Shaping a nanobody against an archaeal SCP2 domain

The target is an SCP2 domain-containing protein from Thermoprotei, possibly one domain of a longer chain. The site combines a largely helical stretch, from Lys13 to Arg30, with the loop residue Gly65 and a strand running from Glu66 to Ser70. It is rich in charged and polar side chains.

Target sequence: MSTFIFPSPEWAKKFCEALNNSKEYGEAGRVWVWPILFITTDLPENLRNLYPSDKPGFILDLYNGECRESRFFEDSSKADAPFVIIARFRDWVDVIQGRESPLSAFLKRKLVLVKGDMSAILRYVNAAIEMVKTAQSVGGV

The binder is a 114-residue nanobody, numbered sequentially rather than by an antibody scheme.

Starting binder: QVQLVESGGGLVQAEGSLRLSCLVSGDTFSTNALGWYRQAPGKQREFVARILANGDTFYADSVRGRFTISKDNSKKTLYLQMGSLQPEDTAVYYCRLLAGREYWGQGTQVTVSS

Folding the sequences together gives this model.
């Protein structure tokens, strides 16, 4: 049986499925139609052995309140999307576990938008809150 | 192997009713989101209705109150009950399953005459 941890292909797939089964995200995310690449850096030692690049990432094909596909990359340098967000492992975990809001994390540069339009992200903030709640339900952090 | 097969399309008079069915093969039916989309001539494919694994539903504003999405897990069949049909509802209707990626049926034609 596969180990289920953040970040991993299995985690990204479960997150995508959970978004599709959230009425709240289905409503809040209707205005969003762009894929997002999520990159994780500064991994703890056990994950660094899995991902020697120290920058695994996954793309969610987010569209109109749905996640149409998840794609995982052990090395995010081989990936691209119209929106790209990068954060350290511990900062992702703080957001997912509810210790830091997505908006606060962006303002403090714990989540960094390296590609895409920040004003679009700010209009998406209610959907980002629902994504975080959904990520909490996936576990593995 | 996931396959989706739509049926129930046809020609119907305005204000009439029609029920579409979509039979889904495989074991992913009950745990995943399902939906109906449509594409009118010269237009992009558009969302009609979606049903989540837990039974919650979403509708496009243009069909709310007239269409009802439902499913039967034991028959692995998705339904769209369409009422108060108008010529603007004329389109090819597609069934779709979200199970890690999108799976689409071949579509069934609905034509609403005045």
């Amino acid at each position: 049986m596969s180990t289920f941890i953040f970040p991993s292909p299995e985690w990204a797939k479960k997150f995508c499925e959970a978004l599709n089964n959230s009425k709240e995200y289905g409503e809040a995310g209707r205005v969003w139609v762009w894929p997002i690449l999520f990159i994780t850096t500064d991994l703890p030692e056990n994950l660094r052995n899995l991902y020697p690049s120290d920058k695994p990432g996954f793309i969610l094909d987010l569209y109109n309140g749905e996640c149409r596909e998840s794609r995982f990359f052990e090395d995010s340098s081989k990936a691209d999307a119209p929106f790209v967000i990068i954060a350290r492992f511990r900062d992702w975990v703080d957001v997912i576990q509810g210790r830091e809001s997505p908006l606060s994390a962006f303002l403090k540069r714990k989540l960094v938008l390296v590609k895409g339009d920040m004003s679009a992200i700010l209009r998406y903030v209610n959907a980002a809150i629902e994504m975080v709640k959904t990520a909490q339900s996936v576990g593995g952090v | 192997q996931v396959q989706l097969v739509e049926s129930g399309g046809g020609l119907v008079q305005a204000e009439g009713s029609l029920r579409l069915s979509c039979l889904v093969s495989g074991d992913t039916f009950s745990t995943n989101a399902l939906g109906w989309y449509r594409q009118a001539p010269g237009k992009q494919r558009e969302f009609v209705a979606r049903i989540l694994a837990n039974g919650d539903t979403f509708y496009a504003d243009s069909v709310r109150g007239r269409f009802t999405i439902s499913k039967d897990n034991s028959k692995k069949t998705l339904y769209l009950q369409m009422g108060s049909l108008q010529p603007e509802d004329t389109a090819v209707y597609y069934c779709r399953l979200l199970a890690g990626r999108e799976y689409w049926g071949q579509g069934t034609q609905v034509t609403v005459s005045s």

All structures and effects on binding here are computed, not measured. Each variant is made from, and compared with, the best design so far, called the template.

Consider F58Y together with L98I. The binder's Phe58, in CDR2, rests against target Lys23, Gly26 and Glu27, and its Leu98, in CDR3, against Asn20 and Glu66. Relative to the template, predicted affinity is greatly lowered. No reliable pose emerges, and either the added hydroxyl or the altered branching could be responsible.

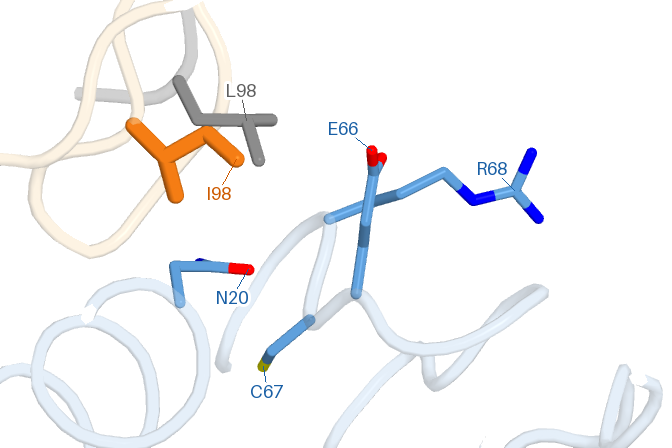
L98I beside target Asn20, Glu66, Cys67 and Arg68, with the old side chain gray, the new one orange and target residues blue. Throughout, dashed lines are the polar contacts of just the one model drawn; some don't hold up in repeat predictions, and the text doesn't count them.

The next variant pairs L52Y with F58I. The binder's Leu52, also in CDR2, lies against target Asn21 and Lys23, sharing the lysine with Phe58. The pair leaves the modelled hold on the target far looser. The complex cannot be placed with confidence. Tyrosine may be too bulky at 52, but the two edits are not separated.

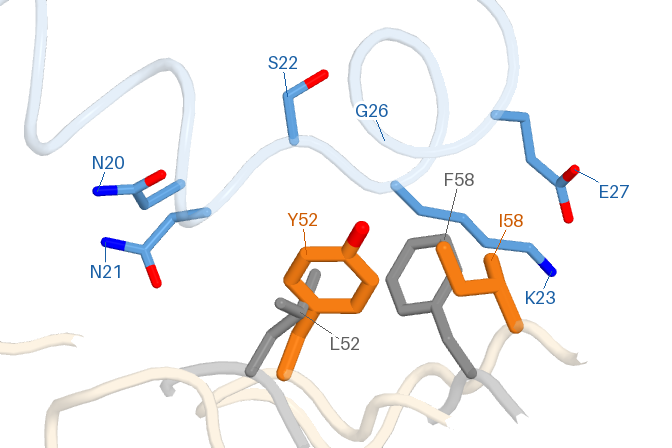
L52Y and F58I with target Asn20 to Lys23, Gly26 and Glu27.

R101L replaces a CDR3 arginine that only grazes target Arg68. This variant is predicted to bind much worse, with no dependable pose. So slight a contact does not explain the loss; the arginine may help to shape the loop.

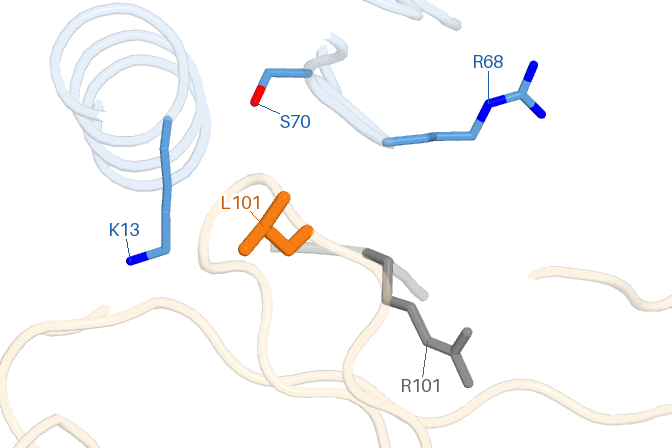
R101L near target Lys13, Arg68 and Ser70.

L52G with F58Y removes the leucine side chain from target Asn21 and Lys23 and adds a hydroxyl to the ring beside Gly26 and Glu27. The computed result is far weaker binding. Again the pose is uncertain. Both variants carrying Tyr58 fare badly, which casts suspicion on it, although neither tests it alone.

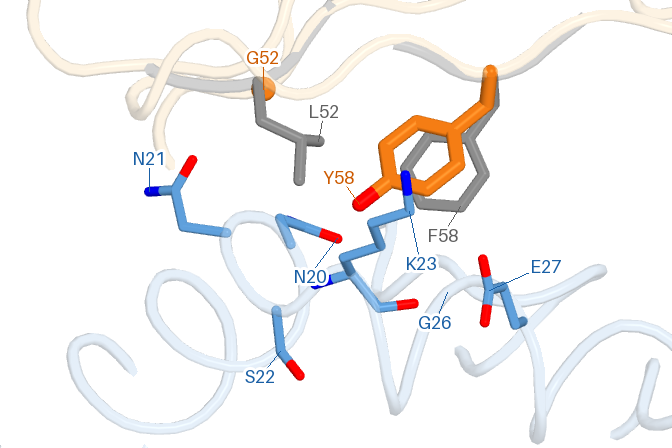
F58Y and L52G laid onto the template's pose, near target Asn21, Lys23, Gly26 and Glu27.

Consider L52W by itself, which puts the largest side chain where leucine meets target Asn21 and Lys23. Predicted affinity falls sharply, and no convincing complex forms. Together with the tyrosine variant, this suggests that there is little room for an aromatic ring at 52.

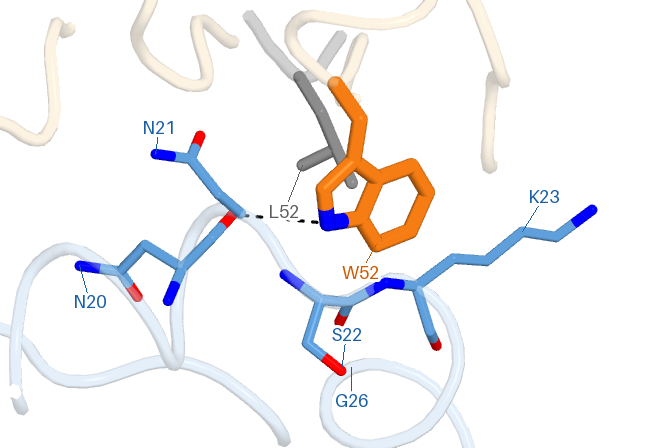
L52W with target Asn20 to Lys23 and Gly26.

G100D adds an acidic side chain to CDR3, where glycine merely brushes target Lys13, Glu17 and Arg68 to Ser70. The edit leaves the predicted hold tighter. Asp100 packs against Lys13 and Cys16, forms a salt bridge with Lys13, and hydrogen-bonds to Ser70, including a backbone-to-backbone bond. The binder's Ala99 gains a backbone hydrogen bond to target Asn20, and its Tyr37 packs on Glu66, while Phe58 slips off Gly26. Anchoring the loop to both helix and strand apparently outweighs the nearby negative charge of target Glu17. G100D enters the template.

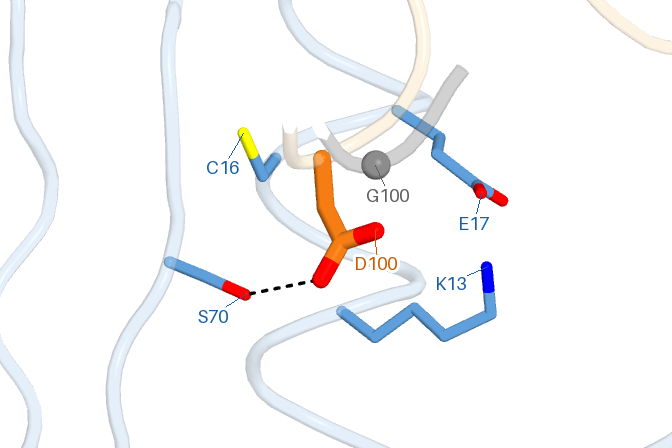
G100D among target Lys13, Cys16, Glu17 and Ser70.

E102Q neutralizes a CDR3 glutamate that packs on target Arg68 and pairs with its backbone. The variant is expected to bind better. Gln102 keeps the packing but not the backbone bond, while the binder's Arg50 and Leu98 both gain hydrogen bonds to target Asn20. The glutamate made no salt bridge with Arg68, so its charge may have been dispensable, and the gain may come from better seating around Asn20. E102Q is carried forward.

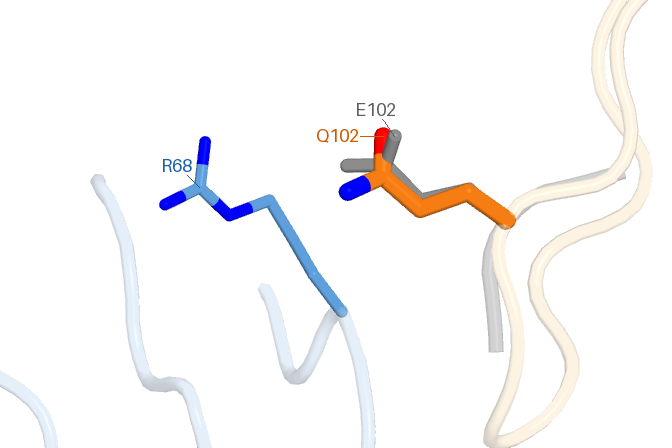
E102Q beside target Arg68.

N32L puts a hydrophobic residue in CDR1, where asparagine lightly touches target Glu17 and Asn21. Computed binding is essentially unaltered. Leu32 packs on Glu17, and the binder's Ala33 on Asn21, but extra packing against this polar surface seems to earn little. The template keeps Asn32.

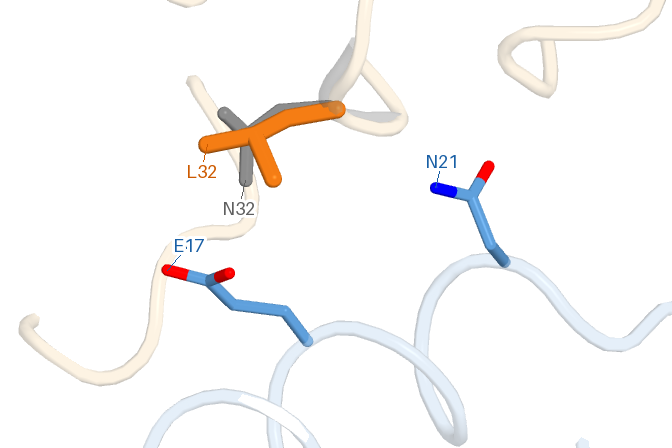
N32L near target Glu17 and Asn21.

Consider A33S, which adds a hydroxyl to the CDR1 alanine resting on target Asn20. Predicted affinity is greatly lowered. Ser33 makes a backbone hydrogen bond to target Asn21, but the pose shifts: the binder's Tyr37 loses its contacts with Glu66, and its Leu98 loses the bond to Asn20. The fit here is probably too close for even one extra polar atom.

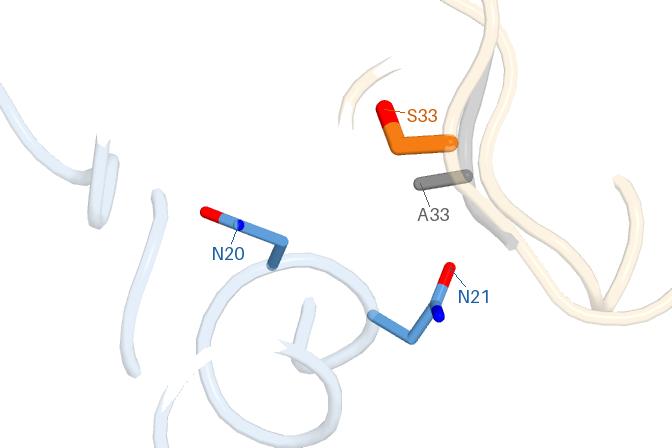
A33S beside target Asn20 and Asn21.

A53S makes the same substitution in CDR2, at an alanine with a backbone hydrogen bond to target Asn21. It leaves the modelled hold about as it was. Ser53 keeps that bond and adds another to Asn21, which perhaps only replaces a bond to water. The edit is not retained.

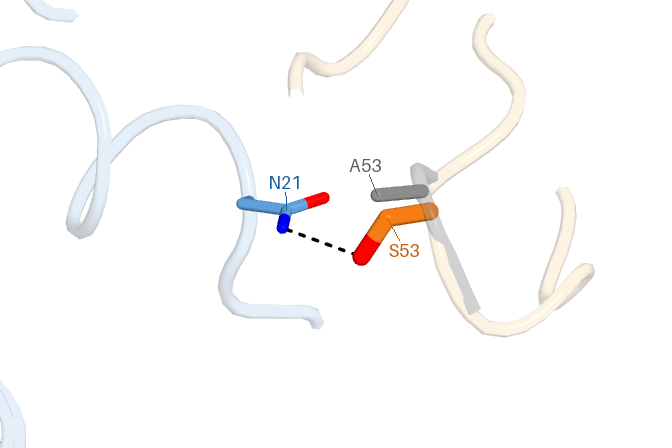
A53S beside target Asn21.

R50F replaces a CDR2 arginine that hydrogen-bonds to the backbone of target Asn20 and Gly65 and forms a salt bridge with Glu66. The variant is predicted to bind far worse and finds no trustworthy pose. A phenyl ring can make none of these polar interactions, and it probably leaves the target's backbone oxygens covered without partners.

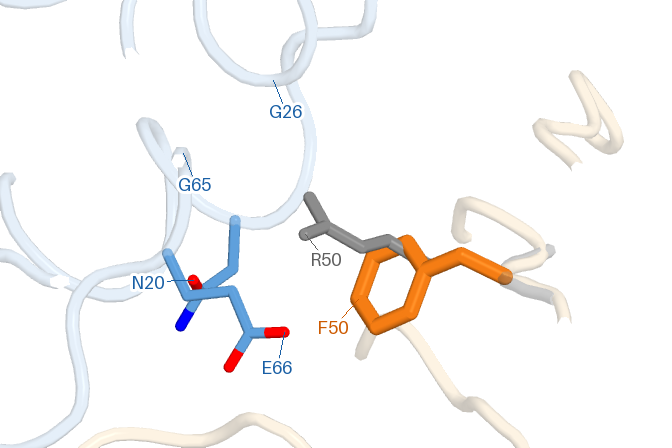
R50F laid onto the template's pose, with target Asn20, Gly26, Gly65 and Glu66.

L98D introduces a charge where the binder's leucine packs on target Asn20 and Glu66 and makes a backbone hydrogen bond to Asn20. The calculation gives much weaker binding, without a settled pose. Aspartate likely gives up the packing while repelling Glu66.

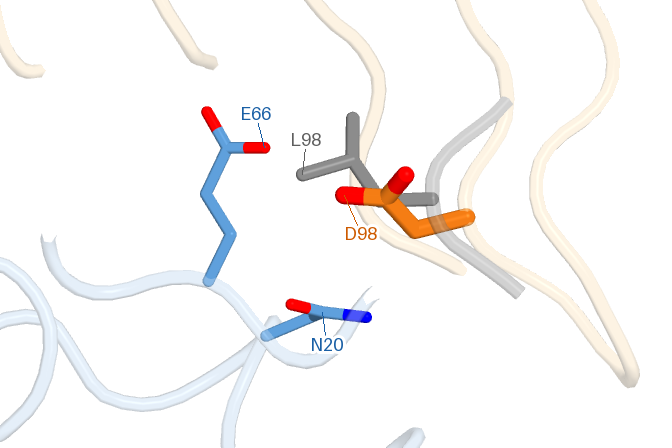
L98D laid onto the template's pose, beside target Asn20 and Glu66.

Consider R101P. In the present template, the binder's Arg101 hydrogen-bonds to the backbone of target Ser70. Predicted affinity drops steeply. Pro101 makes no lasting contact, and its neighbors rearrange. Asp100 gains backbone bonds to target Lys13 and Glu17 and packs on Glu69, but loses its salt bridge, while Ala99 loses its bond to Asn20. As with leucine, replacing this arginine seems to unsettle the loop.

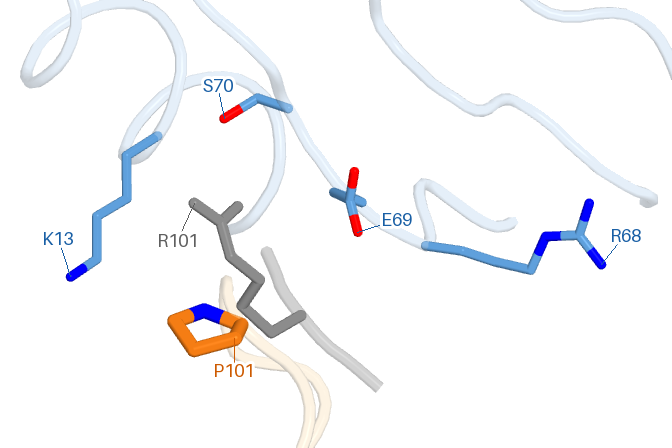
R101P near target Lys13, Arg68, Glu69 and Ser70.

D100Q substitutes a longer, neutral side chain for the binder aspartate that contacts target Lys13, Cys16 and Ser70. It leaves the predicted hold much looser. Gln100 preserves the packing and both bonds to Ser70, and Gln102 gains a backbone bond with target Arg68. The salt bridge to Lys13 is gone, however, which suggests that charge is central to the value of Asp100, despite nearby Glu17.

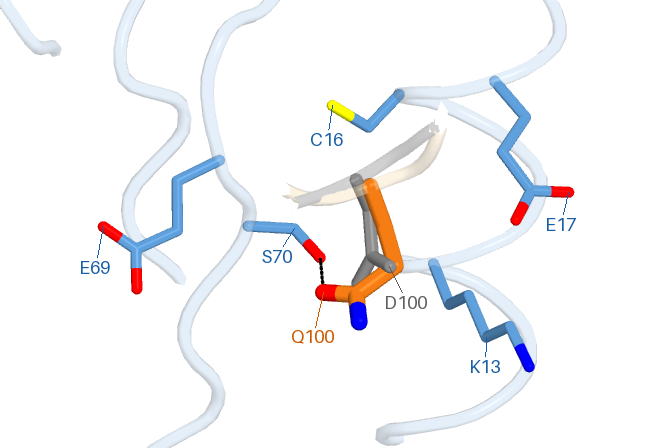
D100Q among target Lys13, Cys16, Glu17, Glu69 and Ser70.

L52G with F58I shrinks two CDR2 residues at once. The leucine touches target Asn21 and Lys23, and the phenylalanine now touches only Lys23. This variant is predicted to bind better. Gly52 scarcely meets Asn21, while Ile58 packs on Lys23 and Gly26. The binder's Ala33 gains packing and a backbone bond to Asn21, and its Arg50 trades the Glu66 salt bridge for a bond to the backbone of Ser22. Smaller side chains may let the binder settle closer to the helix. Each edit appeared earlier in a poor variant, but with a different partner and before the CDR3 changes, so neither can be credited alone. Both join the template.

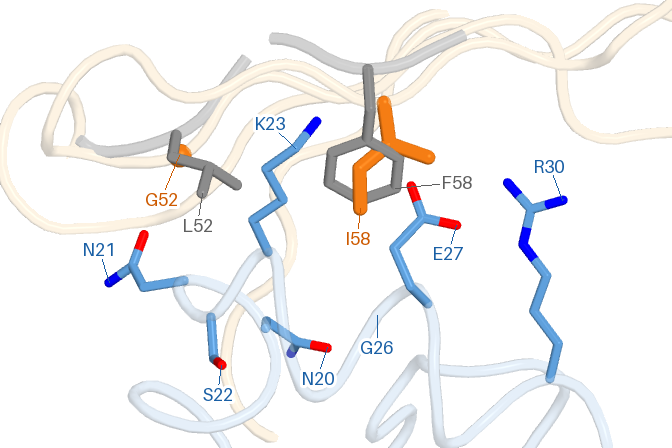
F58I and L52G with target Asn20 to Lys23, Gly26, Glu27 and Arg30.

N32S with I58F shortens the binder asparagine that skims target Glu17 and Asn21, and restores the ring where isoleucine meets Lys23 and Gly26. Computed binding is far weaker. Phe58 touches the same two residues and Ser32 just reaches Asn21, but the binder's Arg50 loses its bonds to Asn20 and Ser22, and Leu98 its bond to Asn20. The ring may hold the binder away from the helix, though the serine could also contribute.

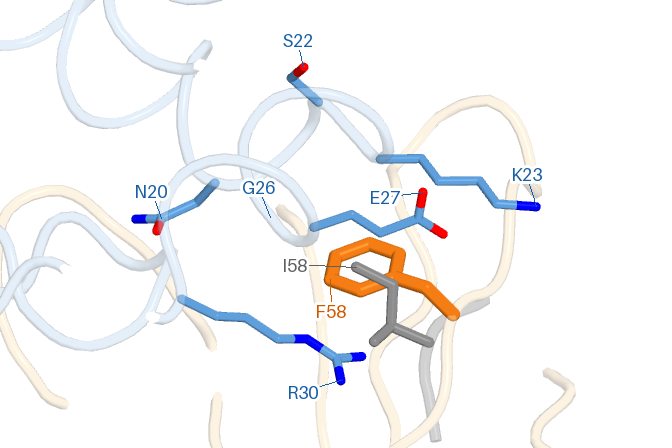
I58F with target Asn20, Ser22, Lys23, Gly26, Glu27 and Arg30.

Consider Y59R, at a CDR2 tyrosine in only glancing contact with target Arg30. Predicted affinity is neither appreciably raised nor lowered. Arg59 has no persistent partner, as expected at the edge of an interface, and the loss of the bond from the binder's Arg50 to target Ser22 appears to cost little. Tyr59 stays.

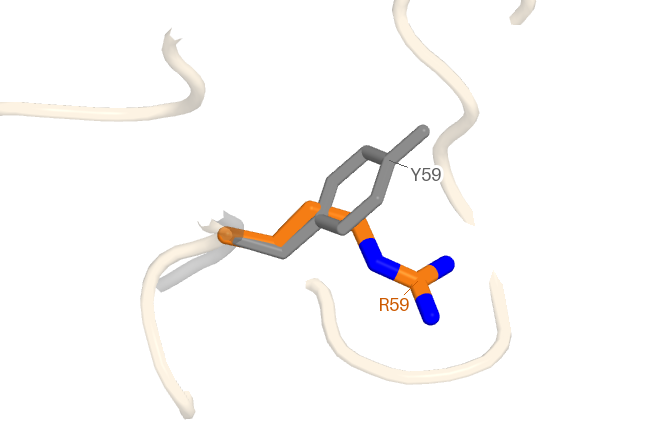
Y59R, with no target residue close enough to be drawn.

A53N enlarges the binder alanine that makes a backbone hydrogen bond to target Asn21. The modelled hold remains about the same. Asn53 keeps the bond and adds packing on Asn21, while Arg50 again loses its bond to Ser22. As with serine, the backbone seems to do the work at 53, and the alanine is kept.

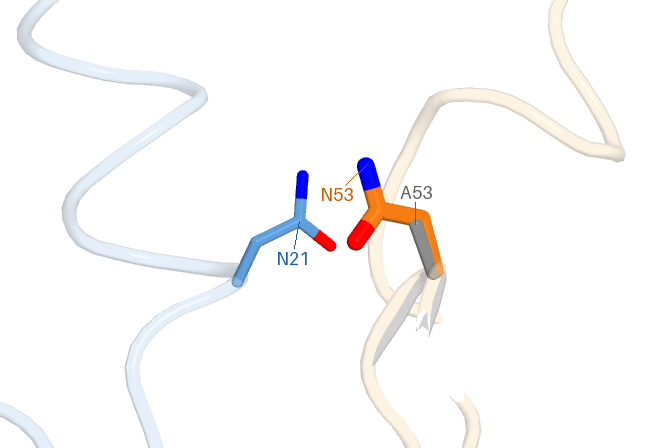
A53N beside target Asn21.

The best design overall carries L52G, F58I, G100D and E102Q. It is predicted to bind far better than the starting nanobody, with a confidently modelled interface.

Final binder: QVQLVESGGGLVQAEGSLRLSCLVSGDTFSTNALGWYRQAPGKQREFVARIGANGDTIYADSVRGRFTISKDNSKKTLYLQMGSLQPEDTAVYYCRLLADRQYWGQGTQVTVSS

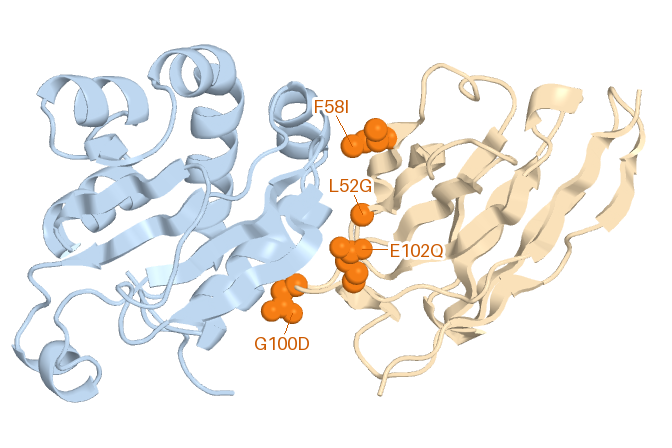
The final complex, with the target pale blue, the binder pale orange and side chains that differ from the start as orange spheres.

The predictions favor a binder that fits closely around target Asn20 and Asn21, using backbone hydrogen bonds from its Thr31, Ala33, Ala53, Leu98 and Ala99. They favor alanine over serine at 33, and arginine at 50 to reach the backbone of target Asn20, Ser22 and Gly65. Target Glu66 is met by a salt bridge from the binder's Arg96, a hydrogen bond from Tyr37 and packing from the nonpolar Leu98. The rest of CDR3 does best with an acidic Asp100 facing target Lys13 and Ser70, an arginine at 101, and a neutral Gln102 against target Arg68. Beside target Lys23 and Gly26, the favored arrangement is the compact pair Gly52 and Ile58.

The predictions argue against aromatic rings at binder positions 50 and 52, a negative charge at 98, loss of the charge at 100, and leucine or proline at 101. Tyrosine at 58 is also suspect, though it was never tested alone. Leucine at 32, serine or asparagine at 53 and arginine at 59 are tolerated but bring no predicted gain.